# Changes to a minibinder against a Streptomyces NUDIX hydrolase

The binder, a 72-residue helical minibinder, covered a mixed surface on a Streptomyces NUDIX hydrolase: strands bearing small and nonpolar residues, a cluster of glutamates, and loops presenting tyrosine and arginine.

Target sequence: MTASSASDFAAYIASLPRILAGAAVLFRDVEGRVLLVEPNYRDGWALPGGTVESDQDETPRQGARRETLEEIGLDRPLGRLLAVDWSVGPGRPPLVAYLYDGGTLDEDDLKAIRLQEEELLSWRLVPREEITGHLLGSLGRRVLAALDALADGSGPVELENGRPVG

Starting binder: VSRQEEIMLRALDHMFGQPLTDAERALARRLIEEAGLNDESDVFILKAFARRARAEIRKYRRERGLDPDSAR

Modelled complex:
């Protein structure tokens, strides 16, 4: 008799608005150049990252680490959260993007990179001044804001489509 | 027809190691249209879509008795 009450509440929760979550990692080399990957599925470059598998009880931090292993073959603990970006666009649900500090990759780390070649064409170390030439639109703004947060040691920056809010 | 649609179709050719058949390409175009992909789509959305589209094409091949990872 009461089993339907739990089912009704579960259906109600499932009917609430949903958002997507993405997570990515800001790796640098010893000179402060940013590690970018070249996906085949869009113009421009990207950070290592992907959507969070929250239906598998994955957190954004766990997702960022999993995507790093999948995409570039490195498995390493991540640093602090640098940015949270509320990403909206026409015809899709909102996405919240988490961007974590990946720390510095030394020469041995870089030699160990193994790309996921079905989706990624190449990787590159890109200095800050070339970021907007590699990362299009809000993604470029997101990364620049995260680099600023990293440099000044402040807490994570809150963004909307790559633009600081507040 | 957007630039992002052409990029995604090329990406799918790359993911399968050969061009999609005409029927598979038509399926991909329908999926792209339904998803509303365009030049402003977020990188995470595009990645998720690429993986979904690959899975749908593999399913399409399986339903027709083809090897999901190669054209027949």
């Amino acid at each position: 008799m009461t089993a339907s009450s739990a089912s009704d509440f579960a259906a109600y929760i499932a009917s609430l608005p949903r958002i997507l979550a993405g997570a990515a990692v800001l790796f640098r080399d010893v000179e402060g150049r940013v590690l970018l990957v070249e996906p085949n599925y869009r113009d421009g470059w990207a950070l290592p990252g992907g959507t969070v598998e929250s239906d598998q009880d994955e957190t954004p931090r766990q997702g960022a680490r999993r995507e790093t292993l999948e995409e570039i073959g490195l498995d390493r603990p991540l640093g602090r959260l640098l940015a949270v970006d509320w990403s909206v666009g026409p015809g899709r649900p909102p996405l919240v993007a988490y961007l974590y500090d990946g720390g510095t990759l030394d020469e041995d780390d870089l030699k160990a990179i193994r790309l996921q070649e079905e989706e990624l064409l190449s990787w590159r170390l890109v200095p800050r001044e070339e970021i907007t030439g590699h990362l299009l639109g809000s993604l470029g703004r997101r990364v620049l804001a995260a680099l600023d947060a990293l440099a000044d040691g402040s807490g994570p920056v809150e963004l909307e489509n790559g633009r600081p809010v507040g | 027809v957007s630039r992002q649609e052409e990029i995604m179709l090329r990406a799918l050719d790359h993911m399968f190691g050969q061009p999609l058949t005409d029927a598979e390409r038509a399926l991909a175009r329908r999926l792209i249209e339904e998803a509303g992909l365009n030049d402003e789509s977020d990188v995470f959305i595009l990645k998720a879509f690429a993986r979904r589209a690959r899975a749908e094409i593999r399913k399409y091949r399986r339903e027709r008795g083809l090897d999901p990872d190669s054209a027949r």

Binder helices 1 and 3 both lay against target Tyr41. From helix 3, Phe44 rested on the target's strands, while Lys47 and Arg51 reached its glutamates.

Nothing was measured; all structures and outcomes here were computed predictions. Each variant was made from the running best, initially the starting binder, and its changes were carried forward only if it improved on that design.

## 1. M15N and R51I

The M15N/R51I variant was predicted to bind about as well as the starting binder. Binder Ile51 gave up the arginine's salt bridges to target Glu67, Glu70 and Glu119, but also its like-charge approach to target Arg66. Binder Asn15 hydrogen-bonded to the backbone of target Glu118, and binder Lys47 and Arg54 paired with target Glu119, perhaps compensating.

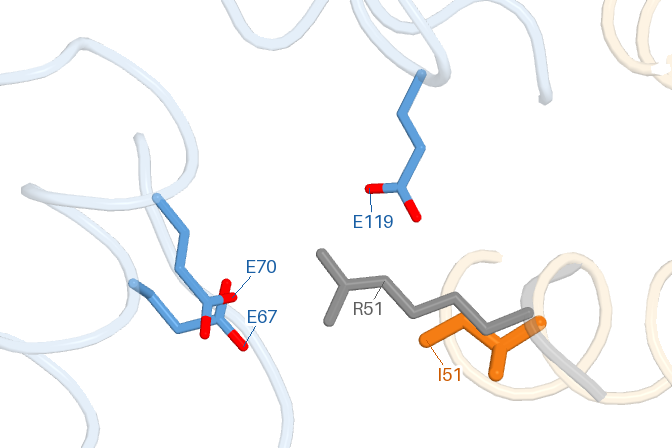
R51I is shown with the old side chain gray, the new one orange, and target Glu67, Glu70 and Glu119 blue. Dashes in these pictures mark polar contacts in a single prediction; the text follows the consensus of the predictions, so the two can differ.

## 2. S41D

With S41D, the binder's predicted hold on the target tightened. Ser41, in the binder loop before helix 3, had no lasting contact, whereas aspartate formed a salt bridge with target Arg92. Binder Ala35 and Gly36 added backbone hydrogen bonds to that arginine, so securing it probably explained the gain. S41D was kept.

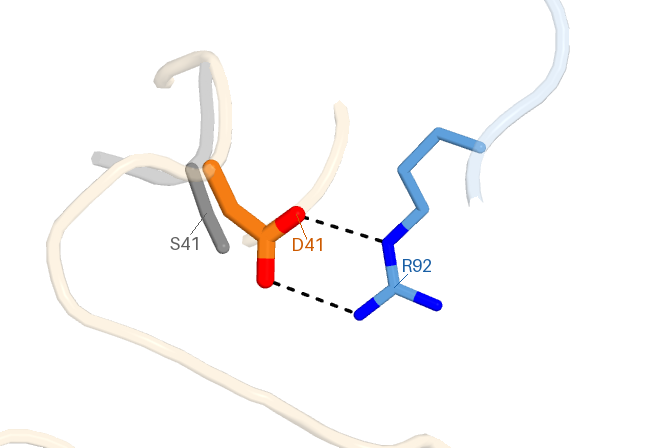
S41D is shown beside target Arg92.

## 3. H14R and E40M

H14R with E40M left modelled binding neither tighter nor looser. In binder helix 1, Arg14 lay against target Asn40 and Leu121 without the histidine's hydrogen bond. Binder Met40 settled against target Arg92, but the backbone bonds to that arginine disappeared, suggesting an even trade.

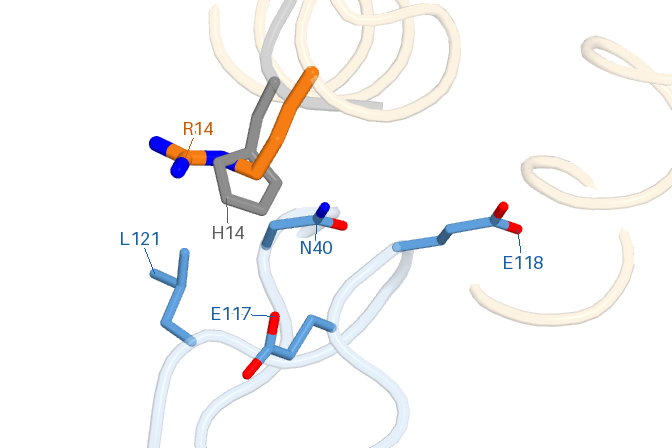
H14R is shown with target Asn40, Glu117, Glu118 and Leu121.

## 4. A11V and V43L

Once A11V and V43L were made, the binder was expected to bind far worse. Binder Val11 still met target Asn40 and Tyr41, while binder Leu43 exchanged target Leu139 for Tyr41 and Ala46. Binder Ile7 lost its packing against target Arg42 and Asp43. Extra bulk may have displaced helix 1, though neither change was tested alone.

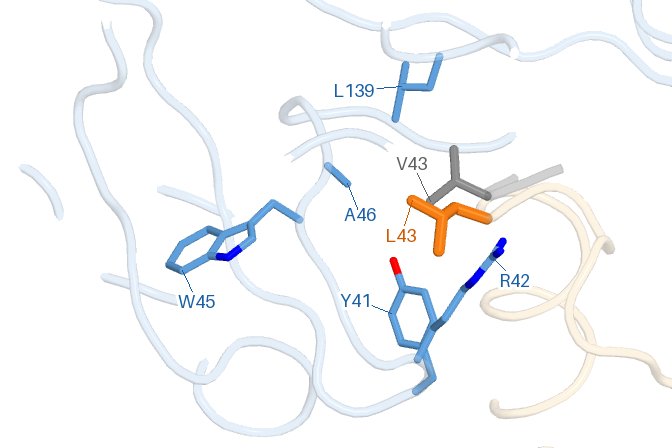
V43L is shown with target Tyr41, Arg42, Ala46 and Leu139.

## 5. R54K

The R54K variant was predicted to bind about as avidly as the running best. Lysine preserved the salt bridge from binder helix 3 to target Glu118, as befitted another long, positive side chain.

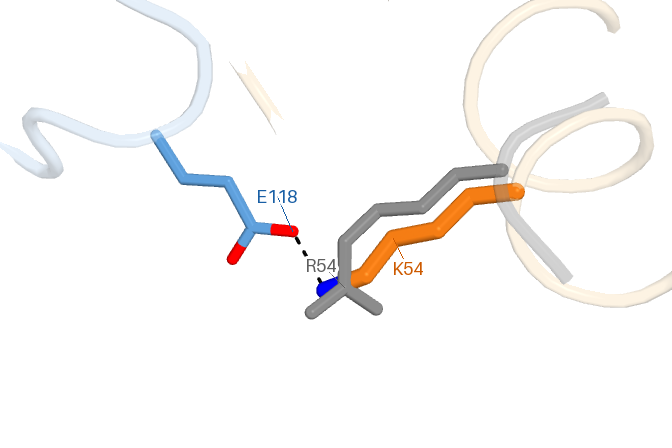
R54K is shown beside target Glu118.

## 6. D41S and I45V

With D41S and I45V, the computed hold loosened. Binder Ser41 could not maintain the salt bridge to target Arg92. Binder Ile45 had nestled against target Arg92 and Leu95, whereas the shorter valine only grazed target Leu20 and Leu95. Either loss could have contributed.

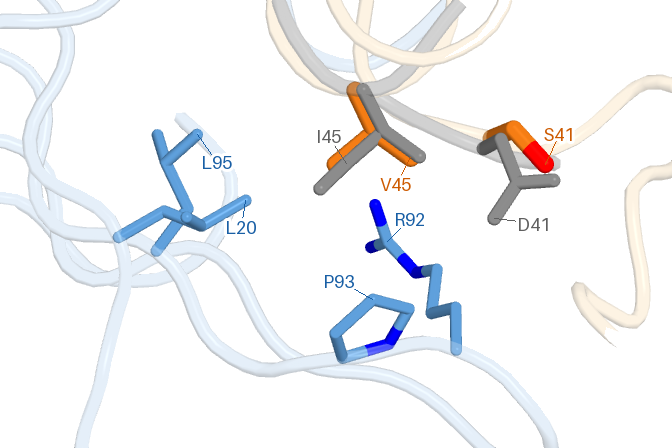
I45V and D41S are shown with target Leu20, Arg92, Pro93 and Leu95.

## 7. I45V

I45V alone made the design neither a tighter nor a looser binder in the prediction. Packing against target Arg92 and Leu95 thinned again, but binder Asp41 remained. This pointed to the lost aspartate as the main cost in the preceding variant.

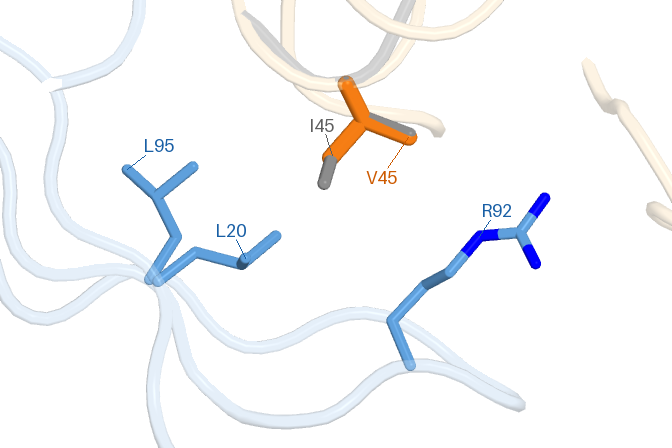
I45V is shown with target Leu20, Arg92 and Leu95.

## 8. N38M and D42I

After N38M and D42I, the binder was predicted to bind far worse. In its loop, Met38 found no stable partner, and Ile42 leaned on target Arg92, abandoning the aspartate's hydrogen bond to target Ser87 and salt bridge to target Arg142. Binder Asp41 also lost its salt bridge. The missing charge pairs were a plausible cause, although the changes were not separated.

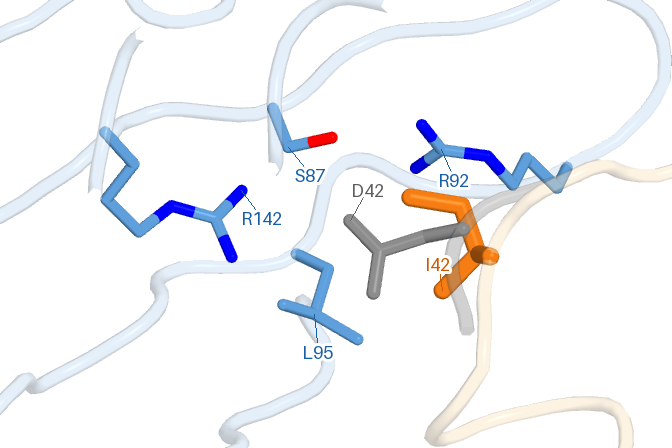
D42I is shown with target Ser87, Arg92, Leu95 and Arg142.

## 9. F44I

The F44I variant was expected to bind about as well as the running best. Binder Ile44 retained target Gly22, Gly50 and Leu95 and added Thr51, while losing Ala23, Ala24 and Gly49. This patch apparently accepted a smaller hydrophobic group in place of the ring.

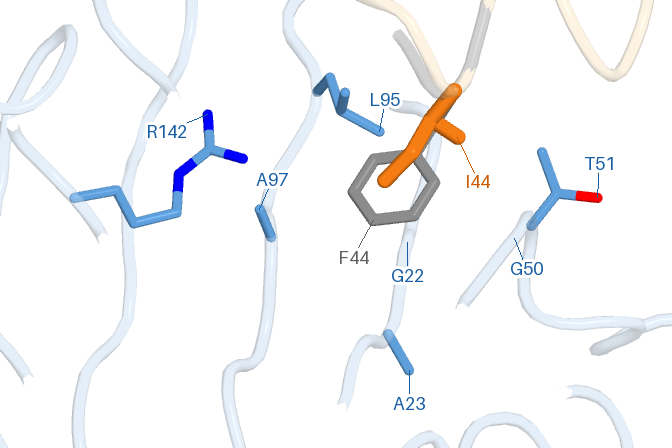
F44I is shown with target residues including Gly22, Gly50, Thr51 and Leu95.

## 10. D42E and V43D

With D42E and V43D, the modelled hold tightened. Binder Glu42 kept the bonds to target Ser87 and Arg142 and added packing against the serine. Binder Asp43 replaced the valine's nonpolar contacts to target Arg42 and Leu139 with a salt bridge to that arginine and a hydrogen bond to target Tyr41. Binder Asp39 and Asp41 also gained backbone hydrogen bonds to target Arg42. Better polar pairing probably helped, but the credit belonged to both changes together, and both were kept.

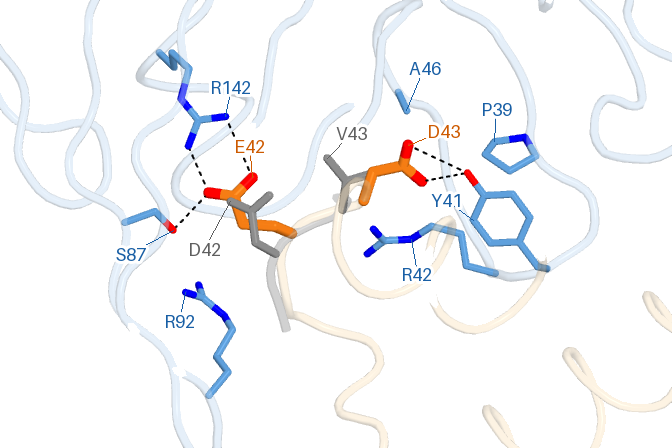
V43D and D42E are shown with target Tyr41, Arg42, Ser87 and Arg142.

## 11. D39G

D39G made the design a tighter binder in the prediction and was carried forward. Binder Gly39 kept the backbone hydrogen bond to target Arg42, and binder Phe44 regained target Ala97. The contacts explained little; glycine may have eased the loop into a favorable shape.

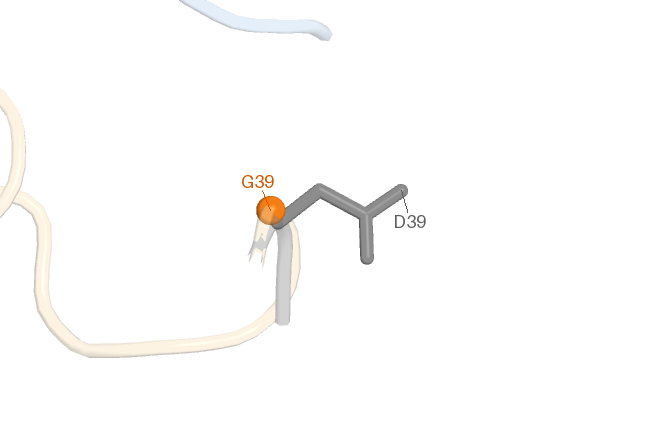
D39G is shown with no target residue near enough to draw.

## 12. E42Q and K47S

Once E42Q and K47S were made, predicted binding was far worse. Neutral binder Gln42 let go of target Ser87 and Arg142. Binder Ser47 still touched target Tyr41 but lacked the lysine's reach to target Glu71 and the Gly49 backbone. Each change removed a salt bridge, so their shares of the loss remained unclear.

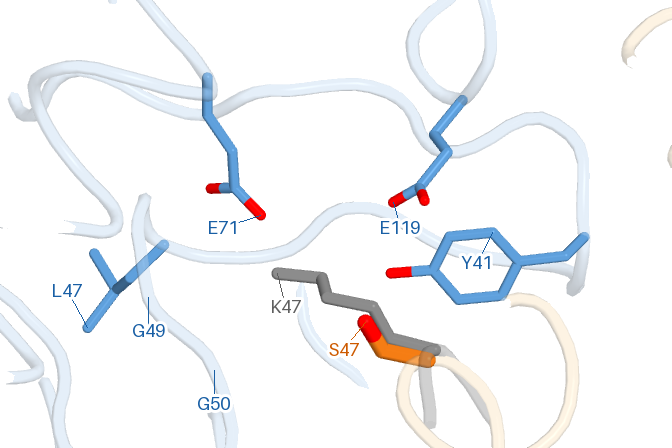
K47S is shown with target residues including Tyr41, Gly49 and Glu71.

## 13. E40A

The E40A variant was predicted to bind less avidly than the running best. Binder Glu40 had only brushed target Arg42, yet with alanine the backbone hydrogen bonds from binder Gly39 and Asp41 to that arginine vanished. Since methionine had been tolerated in an earlier paired change, a long side chain may have supported the loop more than charge did.

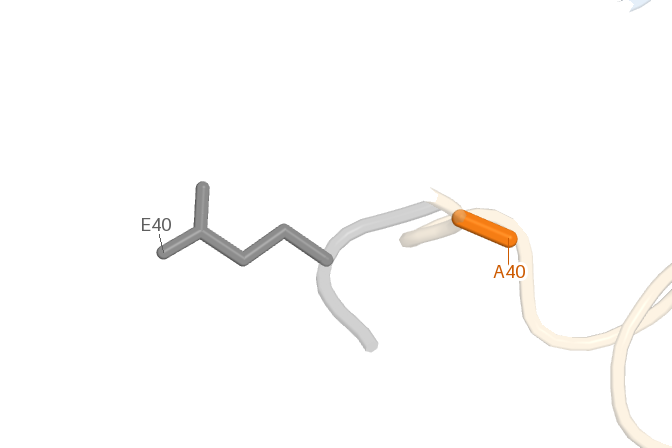
E40A is shown with the old binder overlaid on the new pose and no target residue near enough to draw.

## 14. D41L and E42N

With D41L and E42N, the computed hold loosened. Binder Leu41 lay against target Arg92 without a salt bridge, and binder Asn42 lost the bonds to target Ser87 and Arg142. Together, the neutral replacements seemed a poorer match for these arginines.

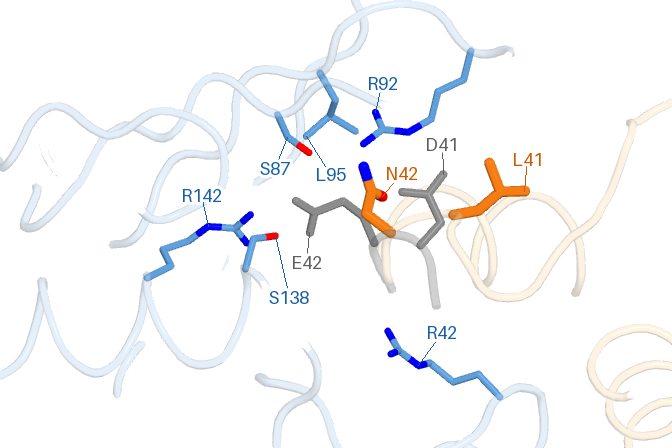
E42N and D41L are shown with target Arg42, Ser87, Arg92 and Arg142.

## 15. R54H

R54H left predicted binding neither tighter nor looser. Binder His54 merely skimmed target Glu118, suggesting that the arginine's salt bridge there had contributed little.

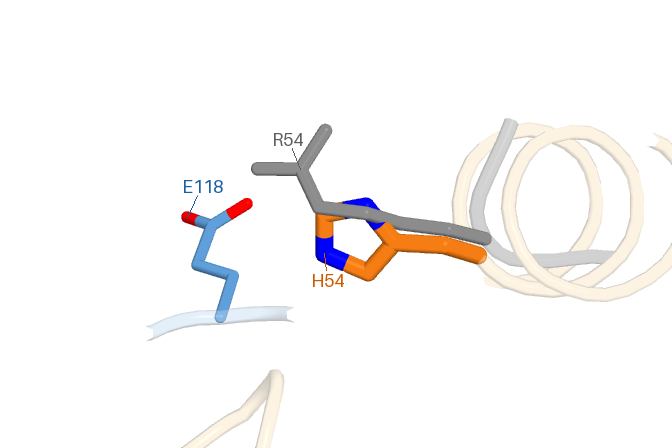
R54H is shown beside target Glu118.

## 16. I7V

After I7V, the binder was expected to bind about equally well. In helix 1, the shorter Val7 lost target Asp43 but still covered target Tyr41 and Arg42, which apparently sufficed.

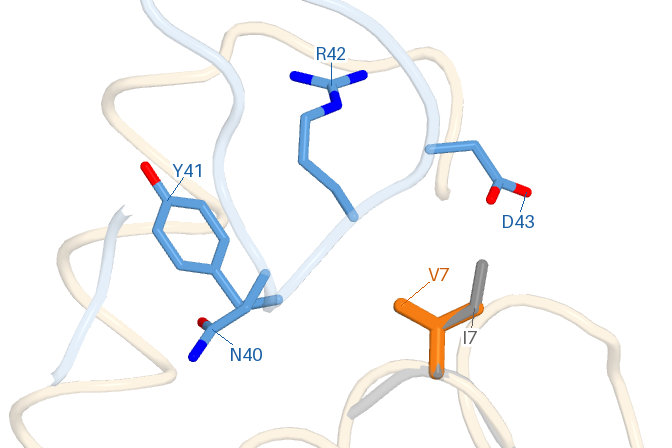
I7V is shown with target Asn40, Tyr41, Arg42 and Asp43.

## 17. N38S

The N38S variant was predicted to bind about as well as the running best. At this binder loop position, asparagine and serine alike made only glancing contact with target Pro90.

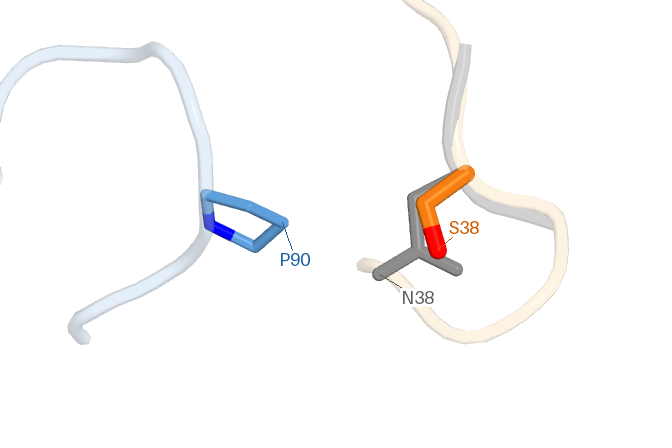
N38S is shown beside target Pro90.

## 18. I7G

With I7G, the modelled hold loosened greatly. Binder Gly7 had no side chain to cover target Tyr41, Arg42 and Asp43. Binder Arg3, Gln4 and Met15 lost contacts too, suggesting that the gap, or glycine's poor fit to helices, unsettled helix 1.

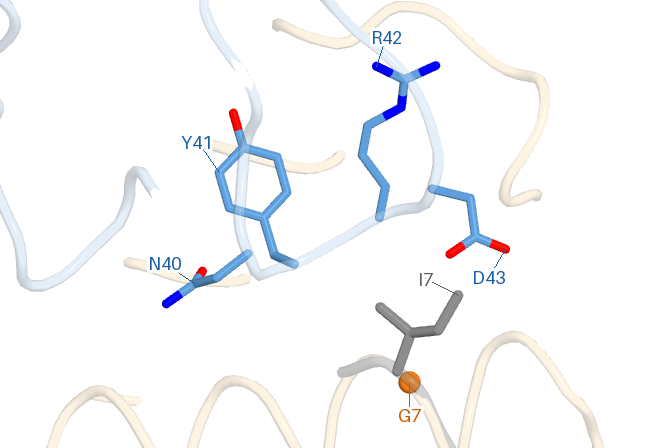
I7G is shown with target Asn40, Tyr41, Arg42 and Asp43.

## The overall best and what the target favored

Variant 11, carrying S41D, D42E, V43D and D39G, was the overall best and was predicted to bind far better than the starting binder.

Final binder: VSRQEEIMLRALDHMFGQPLTDAERALARRLIEEAGLNGEDEDFILKAFARRARAEIRKYRRERGLDPDSAR

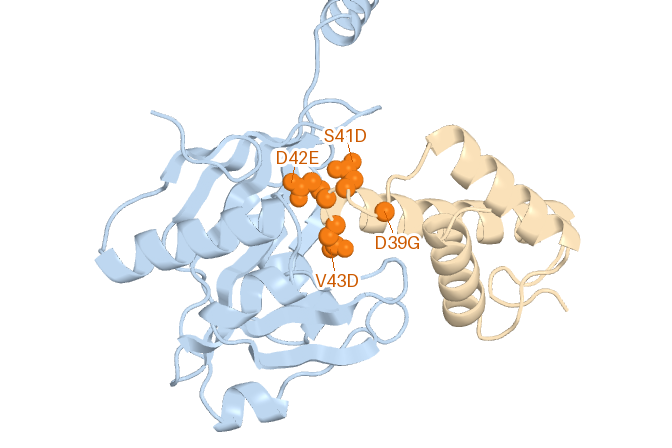
The final complex is shown with the target pale blue, the binder pale orange, and side chains differing from the start as orange spheres.

The predictions favored an acidic binder stretch facing the target's arginines: Asp41 for target Arg92, Glu42 for target Ser87 and Arg142, and Asp43 beside target Tyr41 and Arg42. Glycine at binder position 39 and a long side chain at 40 appeared to support it.

They also favored nonpolar cover of target Tyr41, with isoleucine or valine at binder position 7. Phenylalanine or isoleucine served at binder position 44 against the strands, and isoleucine or valine at 45. Binder Lys47 seemed worth retaining opposite target Glu71, though it was never changed alone, whereas the salt bridges from binder positions 51 and 54 appeared dispensable.

The predictions disfavored glycine at binder position 7, alanine at 40, added bulk at 11 and 43 together, and every combination that removed the negative charge from 41 or 42.